The target is the DUF5343 domain-containing protein from Candidatus Faecousia sp. (the chain shown may be one domain of it), and the binder is an 88-residue minibinder.
Target sequence: MAEDKNKASYPMIPESNWWSMRNQFSKTLPSTVSVNYLKTLLALATDQAARNILSPLKSLGILDDDGHPTDLANLWRTDSTYGKACETMLNAIYPPELLGNL
Starting binder, the first incumbent: SQEEEEQAEFNRIVMTFDASVQKINKDPNVSPADKAEAQRLAQEMEAALDNKAPLSTLRQYLSKIRTIARKYGLSFRMINFGGEEIEE

Predicted starting complex, target first:
């Protein structure tokens, strides 16, 4: 159903975690990204930290609702298409009303 | 709203706490005693989160871990997707 347009829901991820995940994806794209996967990969201290990373990966479109990498994940993990992937993520985050063109 | 502000603070506390623990664990200059203390704090933070502790309690854990991180000059950066995909 429709997502909240709450500005507090804009994703925020530690820079080192963002690059660590991308580096791993460039080597091996996992079939599923779970709380346990993130905790092991990133050595996270708490389950909540993993959930706080998992949620933005879904809202950005890198993962689907079940935690599976999407076509966007393939663009994101590839240097030549990283910029296009980031542009796609921005368009998915901003509601049309906020963009001022609808 | 109050609820939106509290949720944002909660998310920030959890993420900042974890990032601080990661920096402490990875840094070879951090003493074994301080690494052990960081791990103890991480276990207590996880229990507090499981018990739905108030933000005031979570802020105390963040303060404690940040004290260790500052002792060694450790810092980190956040990527904020409100327009800062790649920030330095």
């Amino acid at each position: 159903m429709a997502e909240d347009k709450n500005k507090a829901s804009y994703p925020m991820i530690p820079e080192s975690n963002w690059w660590s995940m991308r580096n791993q994806f460039s080597k091996t794209l996992p079939s599923t990204v779970s709380v346990n996967y993130l905790k092991t990969l990133l050595a996270l201290a708490t389950d909540q930290a993993a959930r706080n990373i998992l949620s933005p990966l879904k809202s950005l479109g890198i993962l689907d609702d079940d935690g599976h990498p999407t076509d966007l994940a393939n663009l994101w993990r590839t240097d030549s298409t990283y910029g296009k992937a980031c542009e796609t993520m921005l368009n998915a985050i901003y509601p049309p009303e906020l963009l001022g063109n609808l | 709203s109050q609820e939106e502000e509290e949720q944002a603070e909660f998310n920030r506390i959890v993420m900042t706490f974890d990032a601080s623990v990661q920096k402490i664990n990875k840094d070879p200059n951090v003493s074994p005693a301080d690494k052990a203390e960081a791990q103890r704090l991480a276990q207590e933070m996880e229990a507090a989160l499981d018990n739905k502790a108030p933000l005031s309690t979570l802020r105390q854990y963040l303060s404690k871990i940040r004290t260790i991180a500052r002792k060694y000059g450790l810092s980190f950066r956040m990527i904020n997707f409100g327009g800062e995909e790649i920030e330095e």
All structures and outcomes here are computed, not measured: the effect of each mutation is inferred from how a predicted complex is judged.

Phe81 lies in the binder's C-terminal loop. What happens when F81I swaps its aromatic ring for a smaller, aliphatic side chain?
Result: The calculation favors F81I, and the mutant becomes the incumbent. Phe81 touches the target's Pro11, Trp18, Leu60 and Ile93, and pairs with Pro11 backbone to backbone. Ile81 keeps Leu60, adds Ile13 and gives up the rest. A less bulky apolar side chain may simply suit this apolar area better. Elsewhere, binder Met15 gains target Ala49, and binder Glu46 gains a hydrogen bond to the backbone of target Asp47.

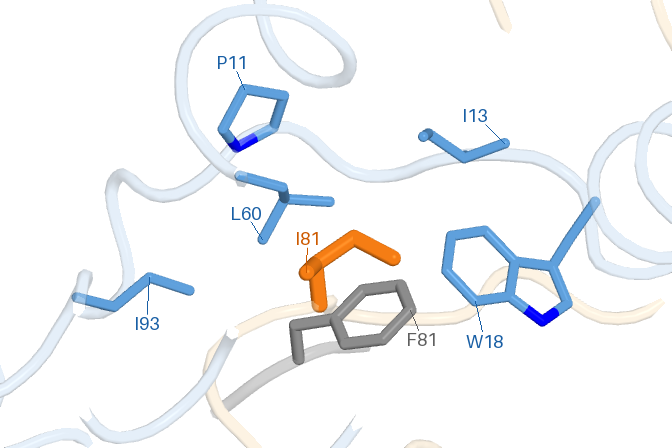
F81I in close-up, with the old side chain gray, the new one orange, and the target's Pro11, Ile13, Trp18, Leu60 and Ile93 blue. Each close-up shows one of several predicted models, with close polar atoms joined by dashes; the text counts only contacts that most of the models share.

Met78 sits in the same binder loop. Can M78L, a trade of one apolar side chain for another, improve the incumbent?
Result: It is strongly disfavored by the calculation, so Met78 stays. Met78 rests against the target's Met12, Ile13 and Pro14; Leu78 keeps Met12 and Pro14 but loses Ile13. Leucine is shorter than methionine, which may limit its reach here.

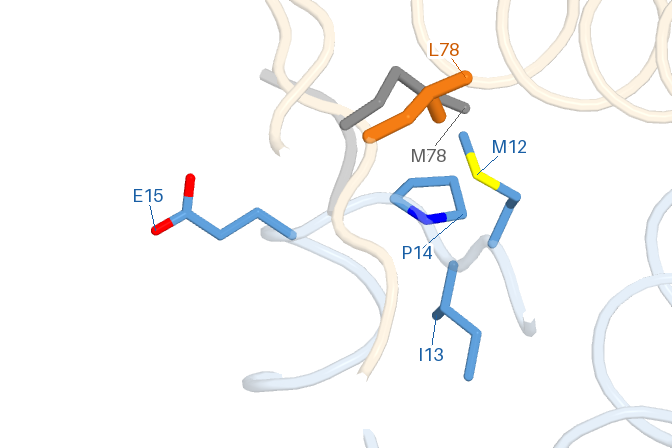
M78L in close-up, with the target's Met12, Ile13, Pro14 and Glu15.

Now two mutations come together: L55I in the binder's third helix, and I81F, which restores the original loop phenylalanine. How does the pair fare?
Result: Disfavored, and the incumbent keeps Leu55 and Ile81. Residue 55 has no steady target contact in either form. Phe81 regains Pro11, Trp18 and Ile93, along with backbone hydrogen bonds to Pro11 and Tyr94 of the target. Yet binder Met15 loses target Ala49 and Ile53, and binder Glu46 loses its hydrogen bond to the Asp47 backbone. Those losses may outweigh the gains, though this mutant cannot say which mutation is responsible.

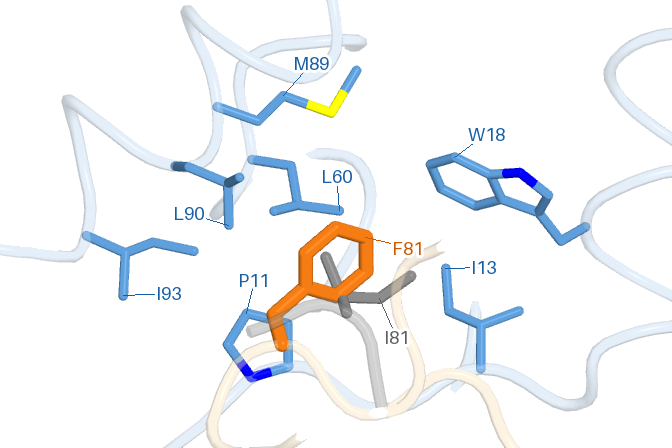
I81F in close-up, with the target's Pro11, Ile13, Trp18, Leu60, Met89, Leu90 and Ile93.

Gln22 is near the end of the binder's first helix. What does Q22V do, replacing a polar side chain with a compact apolar one?
Result: The mutant is favored by the calculation and becomes the incumbent, now carrying F81I and Q22V. Gln22 has a hydrogen bond to the target's Asn17. Val22 gives that up for light contact with Leu42, Ala43 and Leu44, a mostly apolar neighborhood where valine leaves no polar group unsatisfied, a likely advantage. Binder Asp18 also gains a hydrogen bond to target Thr46.

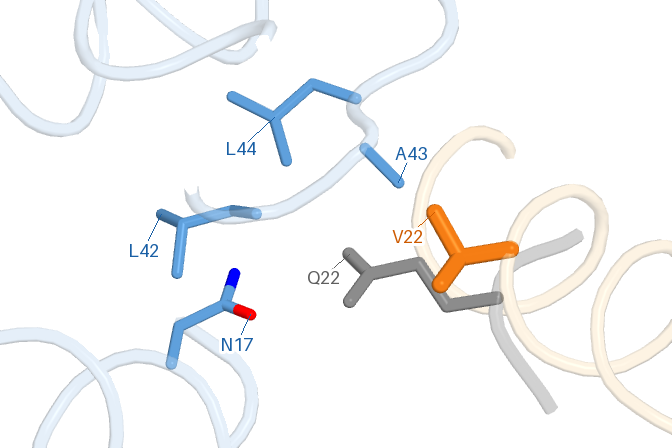
Q22V in close-up, with the target's Asn17, Leu42, Ala43 and Leu44.

With Val22 in place, is phenylalanine at loop position 81 worth another look, as the single mutation I81F?
Result: The calculation strongly disfavors it, and Ile81 remains. Ile81 now touches the target's Ile13, Trp18, Pro56 and Leu60. Phe81 drops Ile13 and Pro56, gains Pro11 and Ile93, and forms backbone hydrogen bonds to Pro11 and Tyr94. Meanwhile binder Asn11 loses Pro11, and binder Met15 trades Ala49 and Ile53 for Pro14. The larger ring may disturb the fit of its neighbors, since its own contacts look ample.

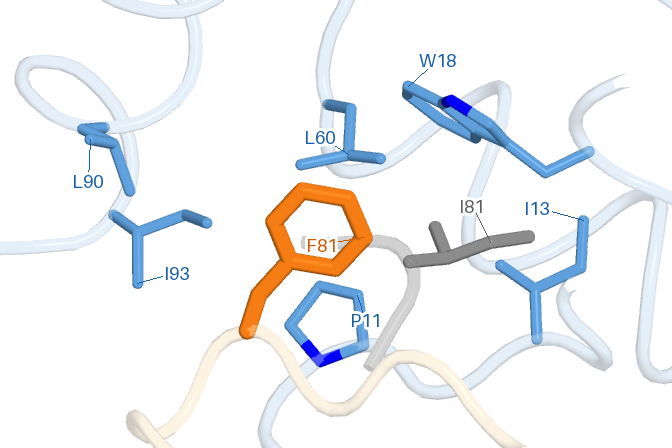
I81F in close-up, the old binder laid onto the new pose, with the target's Pro11, Ile13, Trp18, Leu60, Leu90 and Ile93.

Asp18 sits in the first helix. What if D18E lengthens this acid while M78L shortens the loop's methionine?
Result: Strongly disfavored, and neither mutation is kept. Asp18 lies against the target's Leu44, Ala45 and Ala49, with hydrogen bonds to Thr46 and to the backbones of Ala45 and Thr46. Met78 covers Met12, Ile13 and Pro14. The mutant has no placement the prediction trusts, so its contacts cannot be compared, nor the blame divided.

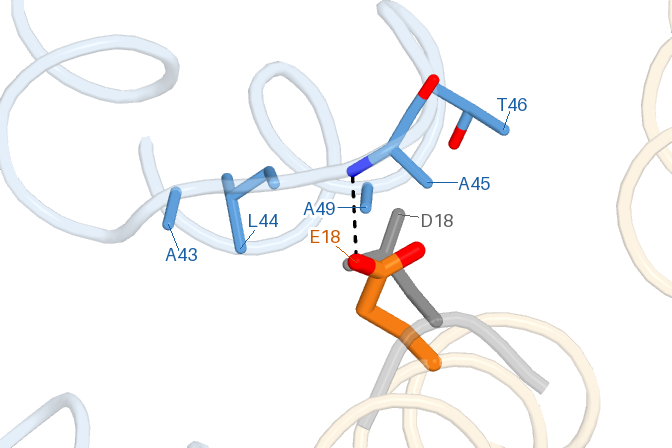
D18E in close-up, with the target's Ala43, Leu44, Ala45, Thr46 and Ala49.

Suppose D18E is paired instead with K52G, in the loop after the second helix. Does the incumbent give way?
Result: No; this pair too is strongly disfavored. Lys52 has no steady target contact to lose, whereas Asp18 has its hydrogen bonds at Ala45 and Thr46. Again no reliable placement emerges. The contacts point toward position 18, but glycine can also loosen a loop, so the cause stays open.

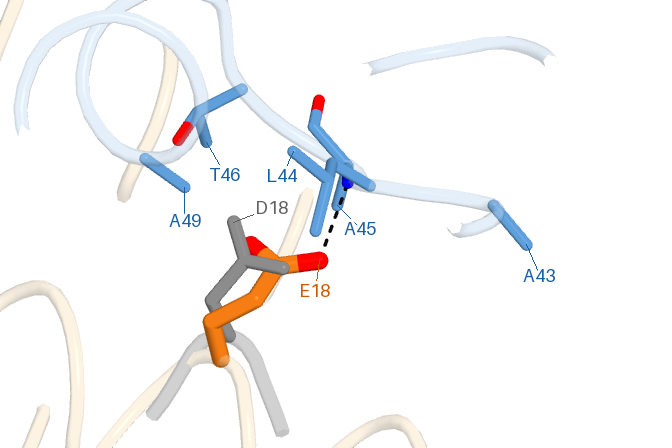
D18E in close-up, with the target's Ala43, Leu44, Ala45, Thr46 and Ala49.

How does M78L perform alone, now that the incumbent carries Val22?
Result: The calculation disfavors it, and Met78 stays. Leu78 touches the same target residues as Met78: Met12, Ile13 and Pro14. The visible difference is that binder Met15 loses target Ile13. That may contribute, but the direct contacts do not explain the drop.

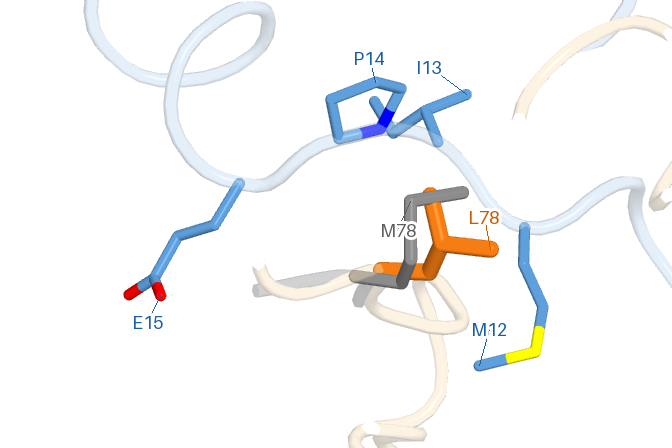
M78L in close-up, with the target's Met12, Ile13, Pro14 and Glu15.

Gly82 follows Ile81 in the loop. Does G82L, which adds a sizeable apolar side chain, help?
Result: It is disfavored, and Gly82 is retained. Gly82 has no steady target contact, while Leu82 reaches the target's Asn6, Leu90 and Tyr94. Binder Asn11 loses Pro11 in exchange. The added contacts do not explain the outcome; perhaps the loop needs glycine's small size or flexibility.

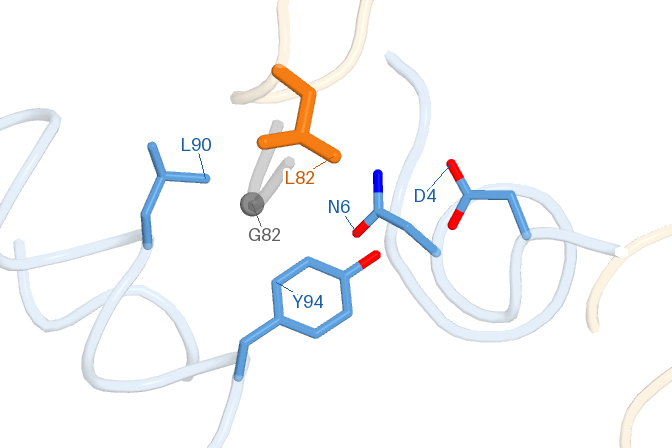
G82L in close-up, the old binder laid onto the new pose, with the target's Asp4, Asn6, Leu90 and Tyr94.

What does D18E do with no other mutation beside it?
Result: By itself it is strongly disfavored, so Asp18 stays. The prediction again loses a dependable placement. Glutamate has the same charge as aspartate but a longer side chain, so charge alone is evidently not enough; the shorter acid probably fits better beside Ala45 and Thr46 of the target.

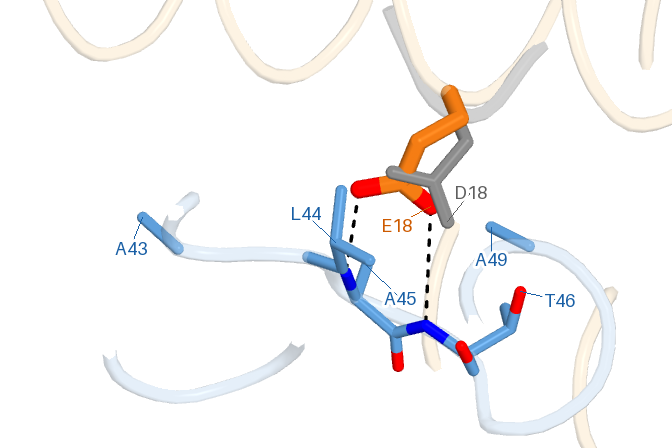
D18E in close-up, with the target's Ala43, Leu44, Ala45, Thr46 and Ala49.

Would V22I, one carbon larger and just as apolar, improve on Val22 in the first helix?
Result: The calculation strongly disfavors it, and Val22 is kept. Val22 lightly meets the target's Leu42, Ala43 and Leu44; Ile22 makes firmer contact with Leu44 alone. The extra bulk may be unwelcome, but the contacts do not account for so large a drop.

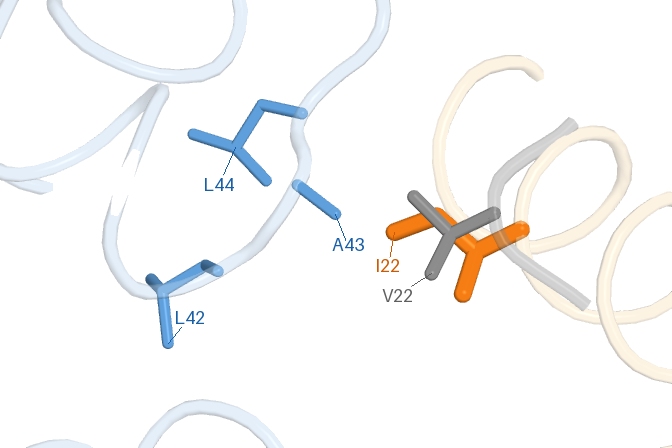
V22I in close-up, with the target's Leu42, Ala43 and Leu44.

Asp18 has apolar neighbors on the target. Does D18L, an apolar side chain of similar size, suit them?
Result: Strongly disfavored; the incumbent holds. Leucine could still touch Leu44, Ala45 and Ala49, but it cannot form aspartate's hydrogen bonds to Thr46 and the Ala45 and Thr46 backbones. That loss is the likely reason, though no trusted placement exists to confirm it.

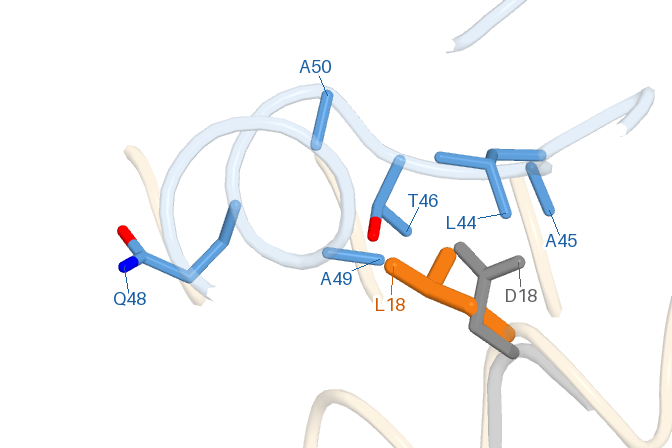
D18L in close-up, the variant laid onto the earlier design's pose, with the target's Leu44, Ala45, Thr46, Gln48, Ala49 and Ala50.

Ala8 is near the start of the first helix. Does enlarging it with A8I matter?
Result: A8I is neither favored nor disfavored, and the incumbent is unchanged. Binder Ala8 has no steady target contact, and Ile8 only grazes the target's own Ala8. So slight a contact plausibly adds little.

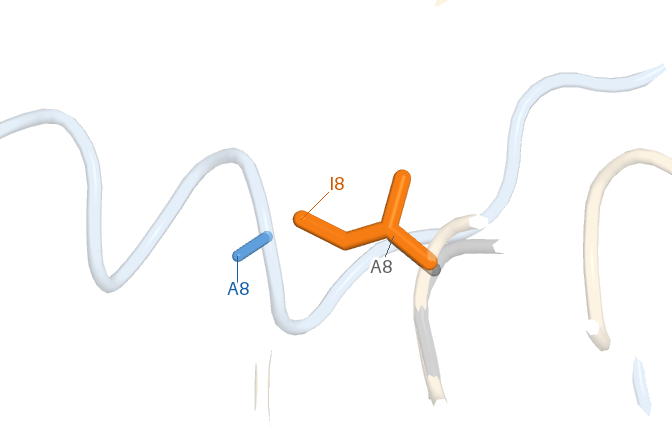
A8I in close-up, with the target's Ala8.

Glu84 lies in the C-terminal tail. What follows from E84Q, which removes its negative charge?
Result: The calculation is indifferent, and Glu84 stays. Neither side chain makes a steady target contact, so the charge probably has little to act on at this spot.

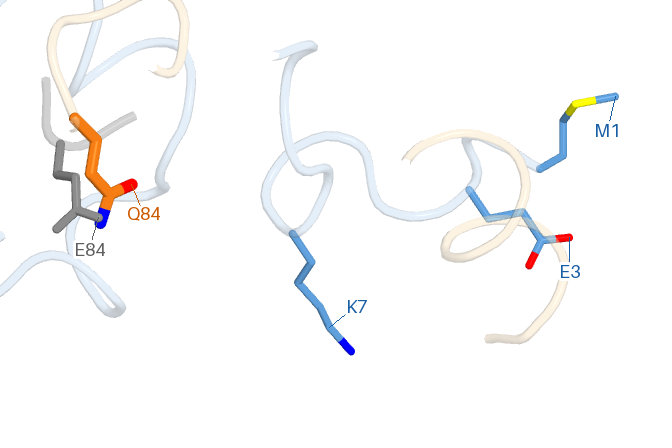
E84Q in close-up, with the target's Met1, Glu3 and Lys7.

Could M78L and I81F, two apolar swaps in one loop, succeed as a pair?
Result: They are strongly disfavored together, and Met78 and Ile81 remain. Leu78 loses the target's Ile13. Phe81 gains Pro11 and Ile93 but loses Ile13 and Pro56, while binder Met15 gives up Ala49 and Ile53. Each mutation is already disfavored alone in this incumbent, so the result is consistent, though the pair does not show how much each contributes.

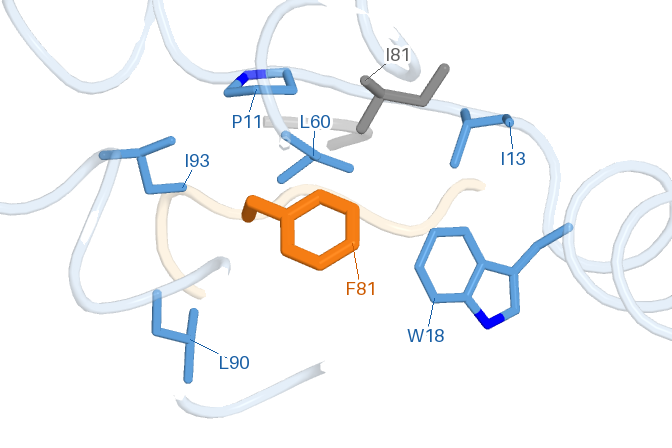
I81F in close-up, the old binder laid onto the new pose, with the target's Pro11, Ile13, Trp18, Leu60, Leu90 and Ile93.

R77A trims a charged loop side chain, and G82V adds an apolar one nearby. What is their joint effect?
Result: Strongly disfavored, with no change of incumbent. Arg77 has a salt bridge with the target's Glu15; Ala77 keeps only the backbone pairing, as it has no charge to offer. Val82 gains Leu90 and Tyr94, yet binder Asn11 loses Pro11 and binder Asn80 loses Met12. The lost salt bridge is a plausible cause, but G82V may share it.

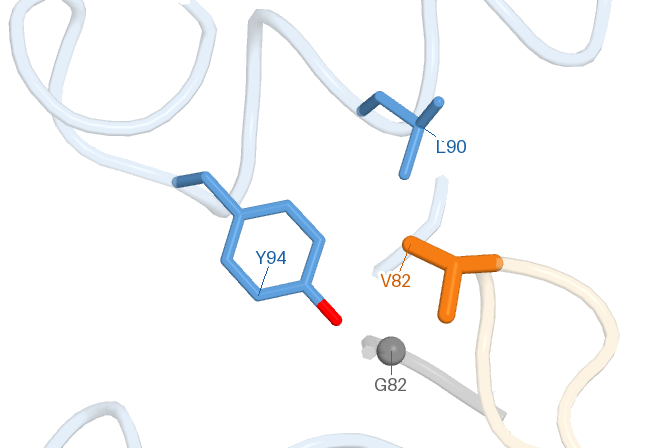
G82V in close-up, the old binder laid onto the new pose, with the target's Leu90 and Tyr94.

N11D puts a negative charge in the first helix, and M78F puts an aromatic ring in the loop. Does this combination beat the incumbent?
Result: The calculation favors it, and the mutant takes over, carrying F81I, Q22V, N11D and M78F. Asn11 touches the target's Pro11; Asp11 instead hydrogen-bonds to Asn52. Phe78 still covers Met12, Ile13 and Pro14, as Met78 does. The binder's placement shifts, bringing binder Arg12 to Met12, and binder Met15 and Phe76 to Pro14. The new hydrogen bond and the apolar ring may both help, but their shares are unknown.

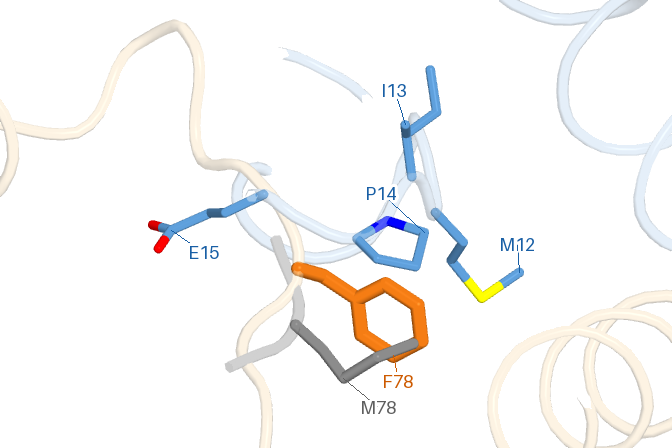
M78F in close-up, with the target's Met12, Ile13, Pro14 and Glu15.

Next, E46L replaces an acid in the second helix and F76L an aromatic ring in the loop. Do two leucines serve better?
Result: The calculation strongly disfavors them, and both original residues stay. Binder Glu46 touches the target's Thr46 and hydrogen-bonds to the Asp47 backbone, despite the like charge of Asp47 nearby. Phe76 rests on Pro14. Leucine cannot replace that hydrogen bond, a possible reason, but the mutant has no trustworthy placement and the two mutations are not separated.

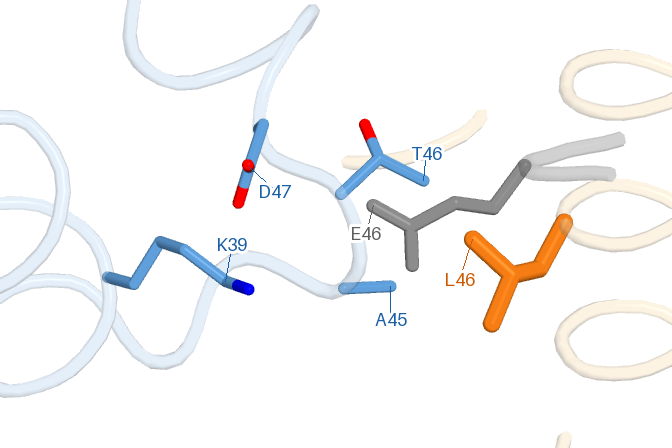
E46L in close-up, with the target's Lys39, Ala45, Thr46 and Asp47.

The overall best is the incumbent with F81I, Q22V, N11D and M78F, strongly favored over the starting design by the calculation.
Final binder: SQEEEEQAEFDRIVMTFDASVVKINKDPNVSPADKAEAQRLAQEMEAALDNKAPLSTLRQYLSKIRTIARKYGLSFRFINIGGEEIEE

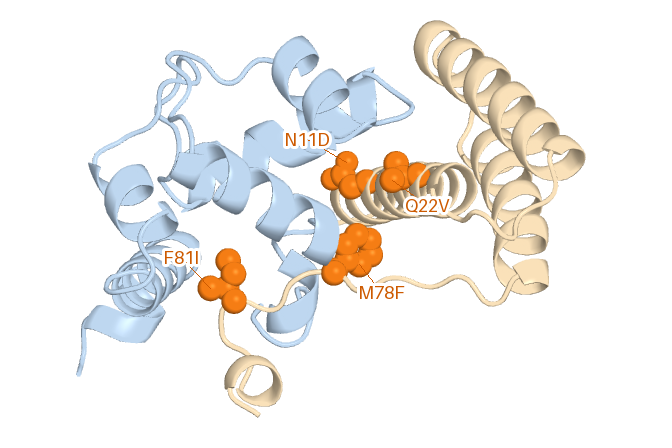
The whole final complex, with the target pale blue, the binder pale orange, and the side chains that differ from the start shown as orange spheres.

What does this target want from a binder? The predictions favor a first helix with aspartate at position 18, where a short acid can hydrogen-bond around the target's Ala45 and Thr46. Glutamate and leucine each fail there alone. At position 22 they favor valine over both glutamine and the larger isoleucine.

In the loop, position 78 calls for an apolar side chain that covers Met12, Ile13 and Pro14. Methionine outranks leucine; phenylalanine is favored only alongside N11D, so its own merit is unproven. Position 81 favors isoleucine over phenylalanine among the target's apolar residues, including Trp18 and Leu60. Keeping Arg77 near Glu15, Glu46 near the Asp47 backbone and Phe76 on Pro14 is prudent, though each was tested only within a pair.

What to avoid is lengthening or neutralizing Asp18, and filling Gly82 merely to gain contacts: leucine there is disfavored alone, and valine in a pair. Mutations away from the interface, such as A8I and E84Q, change little. More contact does not guarantee a better predicted binder; fit with the neighboring residues seems to count as well.